Designing a minibinder for VscQ2

The target is VscQ2, a putative type III secretion system apparatus protein from Gammaproteobacteria. Its site is a long strand bordered by hydrophobic side chains and a short helix. An 80-residue minibinder lays its first strand alongside the target's and rests its helices nearby.

Target sequence: MKIAIDVVIAHCSMTLEELLHLQKGNMIKIDDFVQSEVMLKSGNELIATGTLIKIDDQYGVSIDNVNQVKS

Starting binder: SEDLSDEEENSLRFALELELQRSDGDPEELKRYFRRFLLELAEELGIDPEVVDQFLRAFDAFAGSEGGDDFTLRIPIRLN

Predicted starting complex, target first:
């Protein structure tokens, strides 16, 4: 069984015009948008939310809420 | 084909999500700037050039379609 889960640690929404202004000499500073609350997604489906934690020099996620889907 | 990637199938991947909304900007100019943006981002974050190619093809499909949804880009990253 294949299970691929993305831990989305930041979400940014902008128009294409705003993107043009960023390319005129600036990069997005990702650290400014990172939050400790993260979304766990499989494809485009939100399956859980959690908190980013660090264990033994590696990042992990402590699960806060699990979306229950019966199908 | 599933035997070779079982362990990778259960790993966590960290990502950033960028949602691009349609605007009144010039589509051809936007394509050129988006390409430069992706190439710079890939160099900064160490993104595989083949993944960059996939993002560029997805953007071309988005720009050429009448789709109603915004274009969402999920960029894999490493946190260490």
């Amino acid at each position: 069984m294949k299970i691929a889960i993305d831990v989305v640690i930041a979400h940014c929404s902008m128009t294409l015009e705003e993107l043009l202004h960023l390319q005129k000499g600036n990069m997005i500073k990702i650290d400014d948008f990172v939050q400790s609350e993260v979304m766990l997604k499989s494809g485009n489906e939100l399956i859980a939310t959690g908190t980013l934690i660090k264990i033994d020099d590696q990042y992990g996620v402590s699960i806060d809420n699990v979306n229950q889907v019966k199908s | 084909s599933e035997d070779l990637s079982d362990e990778e199938e259960n790993s966590l991947r960290f990502a950033l999500e960028l949602e691009l909304q349609r605007s009144d900007g010039d589509p051809e100019e936007l394509k050129r700037y988006f390409r430069r943006f992706l190439l710079e981002l890939a160099e900064e974050l160490g993104i595989d050039p083949e993944v960059v190619d996939q993002f560029l093809r997805a953007f071309d499909a988005f720009a050429g379609s009448e789709g109603g949804d915004d274009f969402t880009l999920r960029i894999p990253i490493r946190l260490n």

All structures and binding effects here are predictions, not experimental findings. Each trial makes swaps in the working design, the best binder so far.

Trial 1. N10V, F14M, Q21D and F37Y come together. Binder Asn10 has no steady contact, while Phe14 touches target Val7, Leu52 and Tyr59, Gln21 hydrogen-bonds to target Ser13 and Met14, and Phe37 meets target Leu19 and Ile28. With these swaps, the binder likely ranks below the working design. No reliable pose emerges, though disturbed hydrophobic packing is a plausible cause.

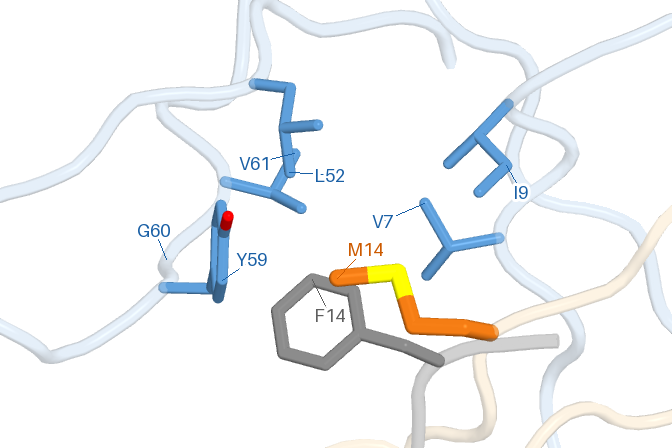
F14M, with the old side chain gray, the new one orange, and target residues including Val7, Leu52 and Tyr59 blue. In every panel, a dashed line is a polar contact in that particular model; only those that persist from model to model count as bonds in the text.

Trial 2. F14L changes the same phenylalanine, and E19T alters a residue whose backbone pairs with target Cys12 and Met14. Introduce both and you get a predicted decline in binding. The pose is uncertain; leucine may fill the ring's space poorly.

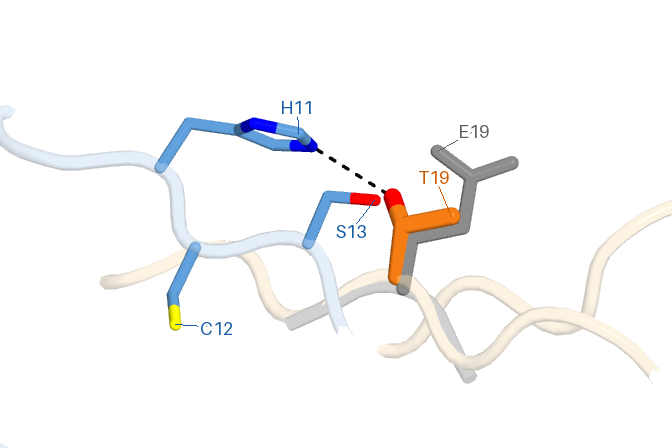
E19T beside target His11, Cys12 and Ser13.

Trial 3. S1D and D6V replace binder loop residues with no lasting target contact. For binding, the pair is predicted to be neutral. The new residues find no partners either, and the working design stays.

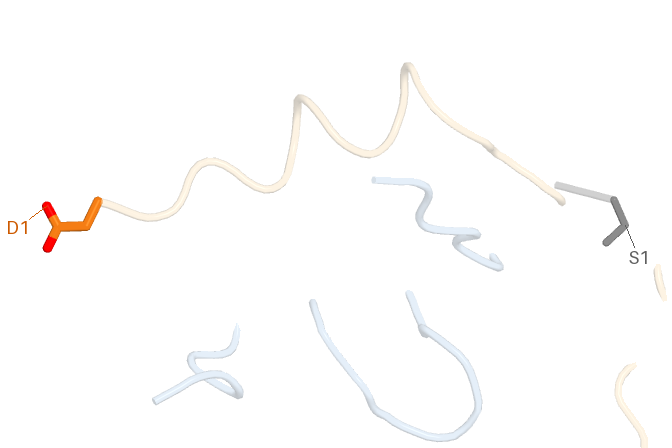
S1D, with the old binder laid onto the new pose and no target residue close enough to draw.

Trial 4. R13N, F14I, E29R and L30F alter binder Arg13, salt-bridged to target Asp6; Phe14 on its hydrophobic patch; the unengaged Glu29; and Leu30, against target Leu16. The set weakens predicted binding. Without a dependable pose, losing the salt bridge or the ring is only a possible explanation.

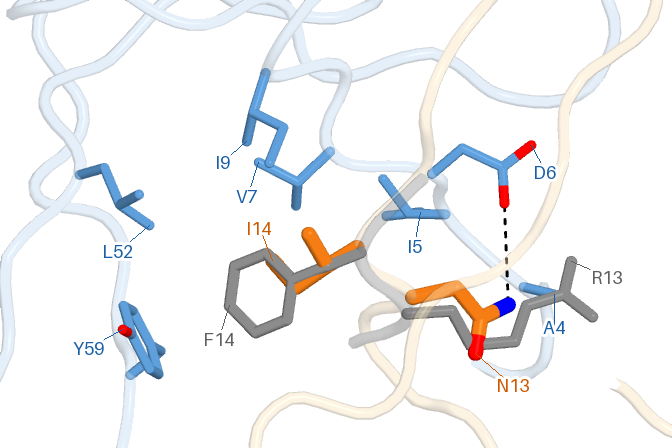
R13N and F14I near target Asp6, Val7, Leu52 and Tyr59.

Trial 5. E40D and E44Q change glutamates in the binder's first helix, neither steadily touching the target. With them, the binder likely ranks below the working design. It cannot be placed reliably, and the contacts offer no explanation.

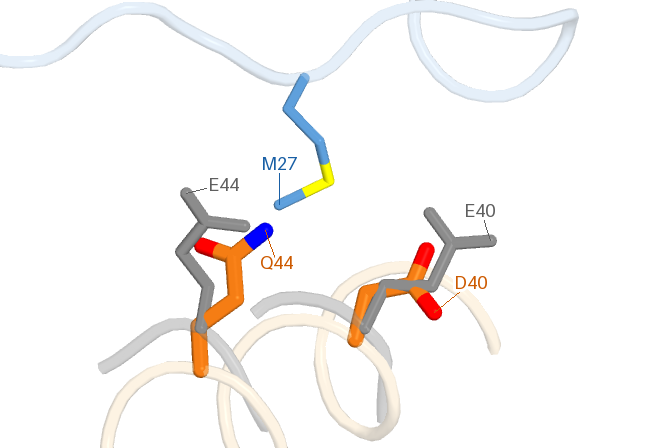
E44Q and E40D near target Met27, with the variant laid onto the earlier pose.

Trial 6. D3V, L16F, L18I and E19T come next. Binder Asp3 is unengaged, Leu16 touches target Ile9, Ala10 and Ile30, and Leu18 and Glu19 both meet target Cys12 and Met14. Introduce these swaps and you get a predicted improvement, so all are carried forward. Binder Phe16 spans target Ala10, His11, Cys12, Ile30 and Phe33, Ile18 still touches target Cys12, and Thr19 preserves the backbone pairing. The broader ring may fill this surface better, though its effect is not isolated.

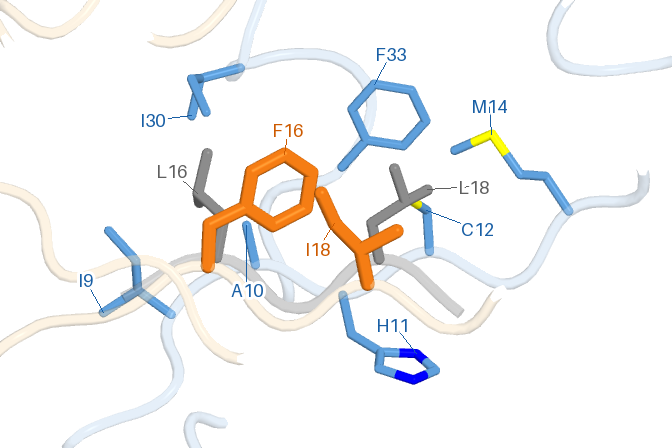
L16F and L18I among target Ala10, Cys12, Met14, Ile30 and Phe33.

Trial 7. S1D, F14P, A15V and F37L alter the binder's free tip, Phe14 on its patch, Ala15, paired with target Val7 and Ile9, and Phe37, against target Met14, Leu19 and Ile28. For predicted binding, this is strongly detrimental. No trustworthy pose results. Proline lacks both an aromatic ring and a backbone amide hydrogen, so it may spoil packing and strand shape together.

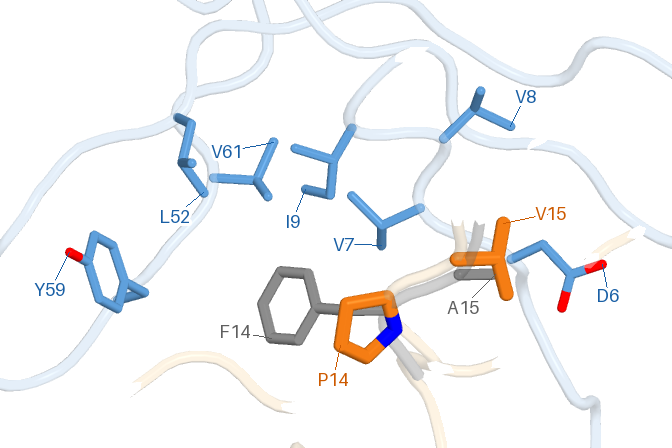
A15V and F14P near target Val7, Val8, Ile9 and Tyr59.

Trial 8. A15V returns with Y33A. Binder Ala15 offers only backbone bonds, while Tyr33 touches target Leu19, Leu20 and Gln23. The pair strengthens predicted binding and joins the working design. Binder Val15 keeps the pairing and adds packing against target Asp6 and Val8, while Ala33 still reaches target Leu19 and Leu20. Valine's preference for strands and alanine's for helices may both help.

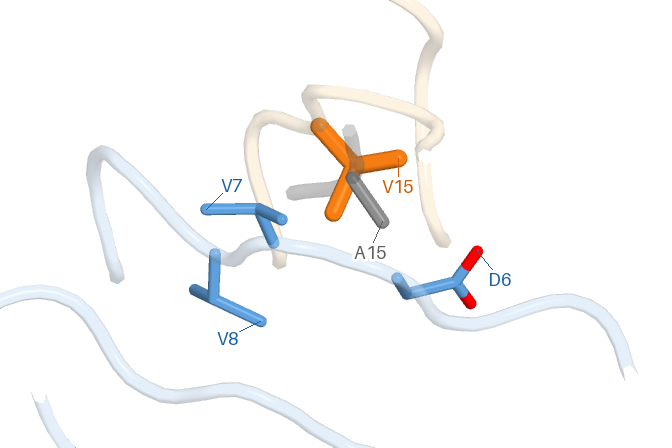
A15V beside target Asp6, Val7 and Val8.

Trial 9. F14L and F16L remove the binder rings lying against target Leu52 and Tyr59 and target Ile30 and Phe33, respectively. With both swaps, the binder likely ranks far below the working design. Binder Leu14 retains only target Val7 and Ile9, and Leu16 only target Ala10 and Ile30. Leucine is hydrophobic but apparently too small to cover these patches.

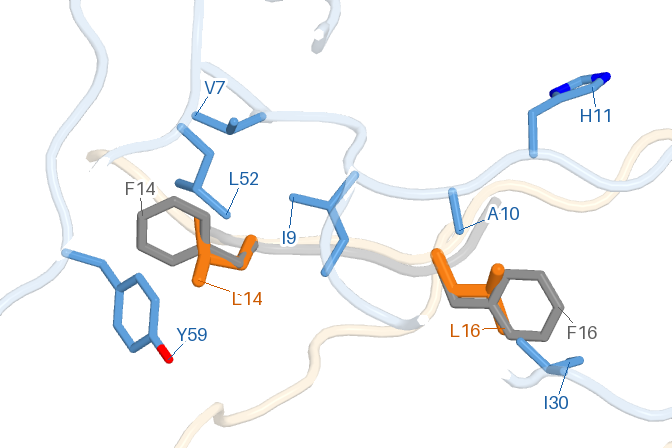
F16L and F14L with target Val7, Ile9, Ile30, Leu52 and Tyr59.

Trial 10. S5F and R78V replace loop residues lacking steady target partners. Introduce them and you get better predicted binding, so both are kept. Binder Phe5 settles against target Ile55, Gln58, Tyr59 and Gly60, and nearby Val3 and Asp6 gain contacts, while Val78 stays free. The gain may come from docking the binder's N-terminal loop.

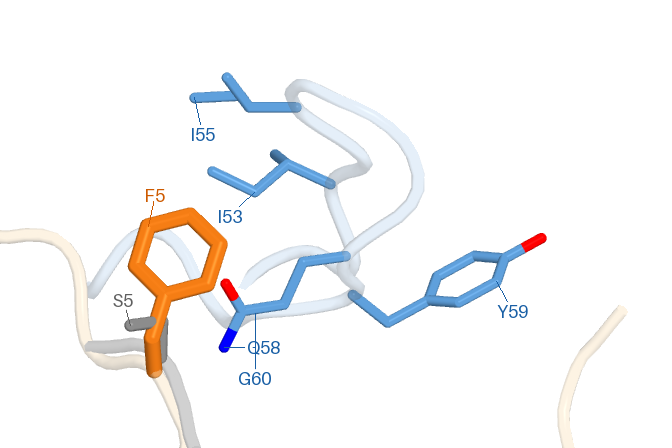
S5F beside target Ile55, Gln58, Tyr59 and Gly60.

Trial 11. D24P changes an unengaged loop residue, and E44D shortens a side chain now touching target Met27. For binding, the pair is predicted to be beneficial, and both are adopted. Neither new residue holds a target contact, although binder Thr19 gains a hydrogen bond to target His11. Proline might stiffen the loop, but the contacts explain little.

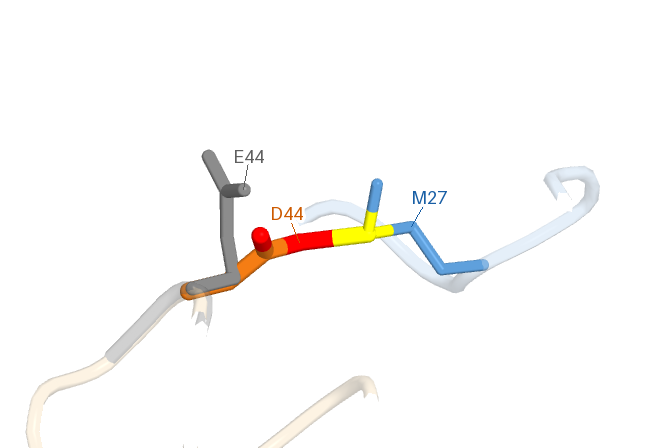
E44D near target Met27.

Trial 12. V15E and E17Y alter binder Val15, against target Asp6 and Val8, and Glu17, salt-bridged to target Lys41. The swaps greatly weaken predicted binding. The pose is unresolved, but placing an acid beside target Asp6 while removing a salt bridge probably upsets the charge match.

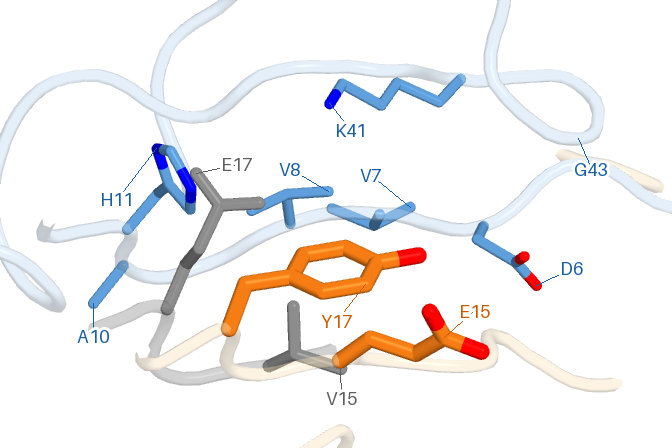
E17Y and V15E near target Asp6, Val8, His11 and Lys41.

Trial 13. R22E and E29R reverse the charges of binder Arg22, which grazes target Leu16, and Glu29, now against target Leu20. With them, the binder likely ranks far below the working design. Binder Glu22 has no steady partner and Arg29 keeps its contact. Elsewhere, binder Phe16 and Ile18 leave target Ile28, and Gln21 loses its backbone bond to target Leu16, suggesting an indirect shift of the strand.

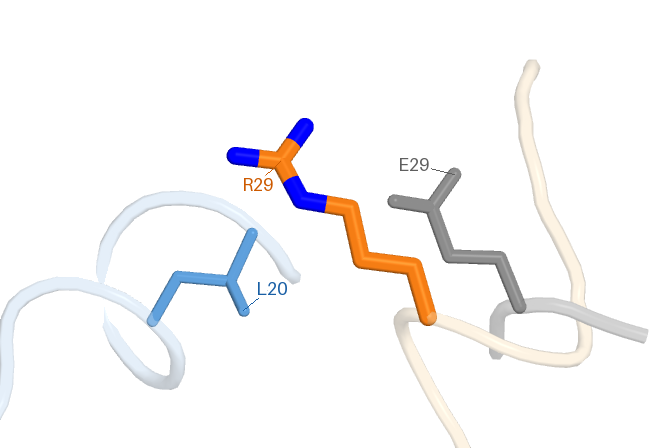
E29R beside target Leu20.

Trial 14. V3E and S23N replace binder Val3, against target Ile53 and Ser62, and Ser23, bonded to the backbone of target Glu17. Introduce both and you get a steep predicted decline. Binder Asn23 adds a bond to target Leu16, but Glu3 disengages and its neighbors lose backbone pairing with target Val61 and Ile63. A charge here may peel the loop away.

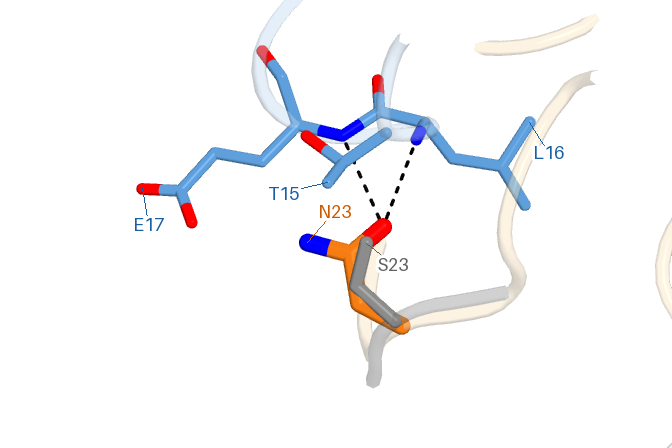
S23N near target Thr15, Leu16 and Glu17.

Trial 15. F5L and E7D change the binder ring against target Ile55 and Gln58 through Gly60, and a glutamate brushing target Lys2. For predicted binding, the pair is neutral, and the working design stays. Binder Leu5 keeps only target Gln58, while Asp7 forms a backbone hydrogen bond to target Lys2. Either that bond compensates or the ring is dispensable.

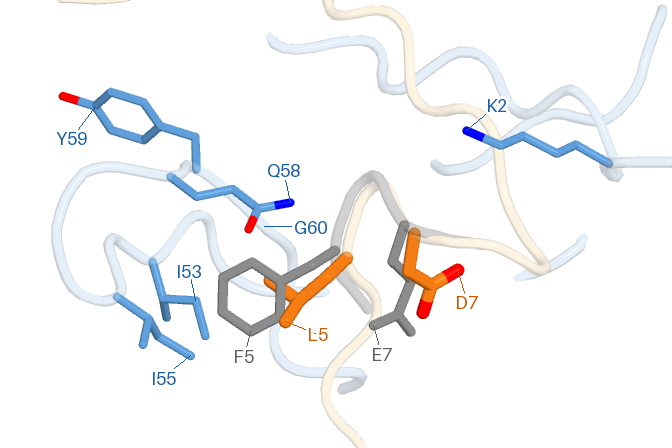
F5L and E7D with target Lys2, Ile55, Gln58 and Tyr59.

Trial 16. L4M and I77A alter binder Leu4, which pairs with target Val61 and touches Ile63, and binder Ile77, against target Ile9 and Ile30. The swaps weaken predicted binding. Binder Met4 keeps the pairing but shifts to target Ile5, Ala77 loses target Ile30, and Phe16 loses target Ile28 and Phe33. The hydrophobic cluster seems to loosen.

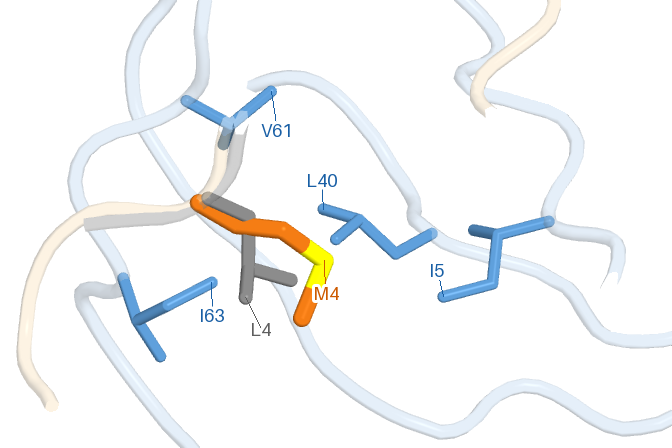
L4M among target Ile5, Leu40, Val61 and Ile63.

Trial 17. E2F and A33Y replace binder Glu2, paired with target Ile63, and Ala33, against target Leu20. With them, the binder likely ranks far below the working design. Binder Phe2 keeps the same contacts and Tyr33 adds target Leu19, but Phe14 loses target Ile9, and Phe16 loses target Cys12 and Ile28. Extra bulk may unseat the central strand.

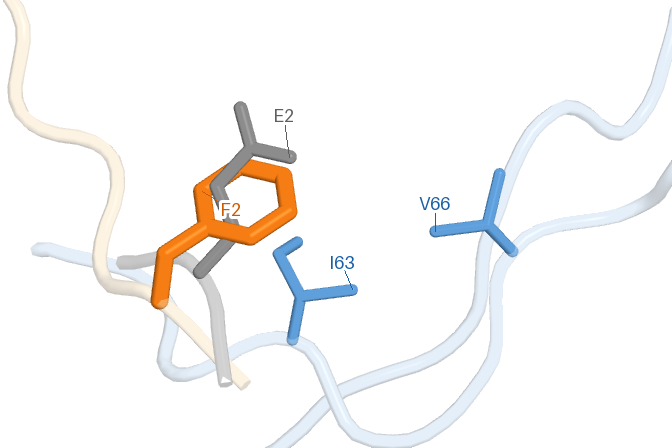
E2F near target Ile63 and Val66.

The best design comes from trial 11 and is predicted to bind far better than the start. It carries D3V, S5F, A15V, L16F, L18I, E19T, D24P, Y33A, E44D and R78V.

Final binder: SEVLFDEEENSLRFVFEITLQRSPGDPEELKRAFRRFLLELAEDLGIDPEVVDQFLRAFDAFAGSEGGDDFTLRIPIVLN

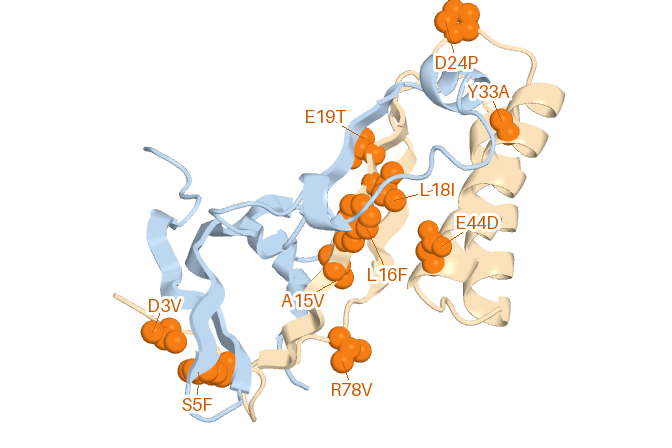
The final complex, with the target pale blue, the binder pale orange and side chains that differ from the start as orange spheres.

Because swaps always come in groups, each position's preference is an inference. The predictions favor a binder strand, positions 11 to 21, paired along target Ile3 to Leu16. They favor phenylalanine at binder position 14, facing target Leu52 and Tyr59, and at 16, facing target Ile30 and Phe33, with Phe37 and Ile77 extending the hydrophobic cover. On the strand's other face, they favor Val15 between Arg13 and Glu17, whose charges complement target Asp6 and Lys41.

Around this core, the predictions favor hydrophobic residues at binder positions 3 to 5 and a small one at 33. They disfavor smaller side chains at 14, 16 or 77, proline in the strand, acids at 3 or 15, and the joint charge reversal at 22 and 29.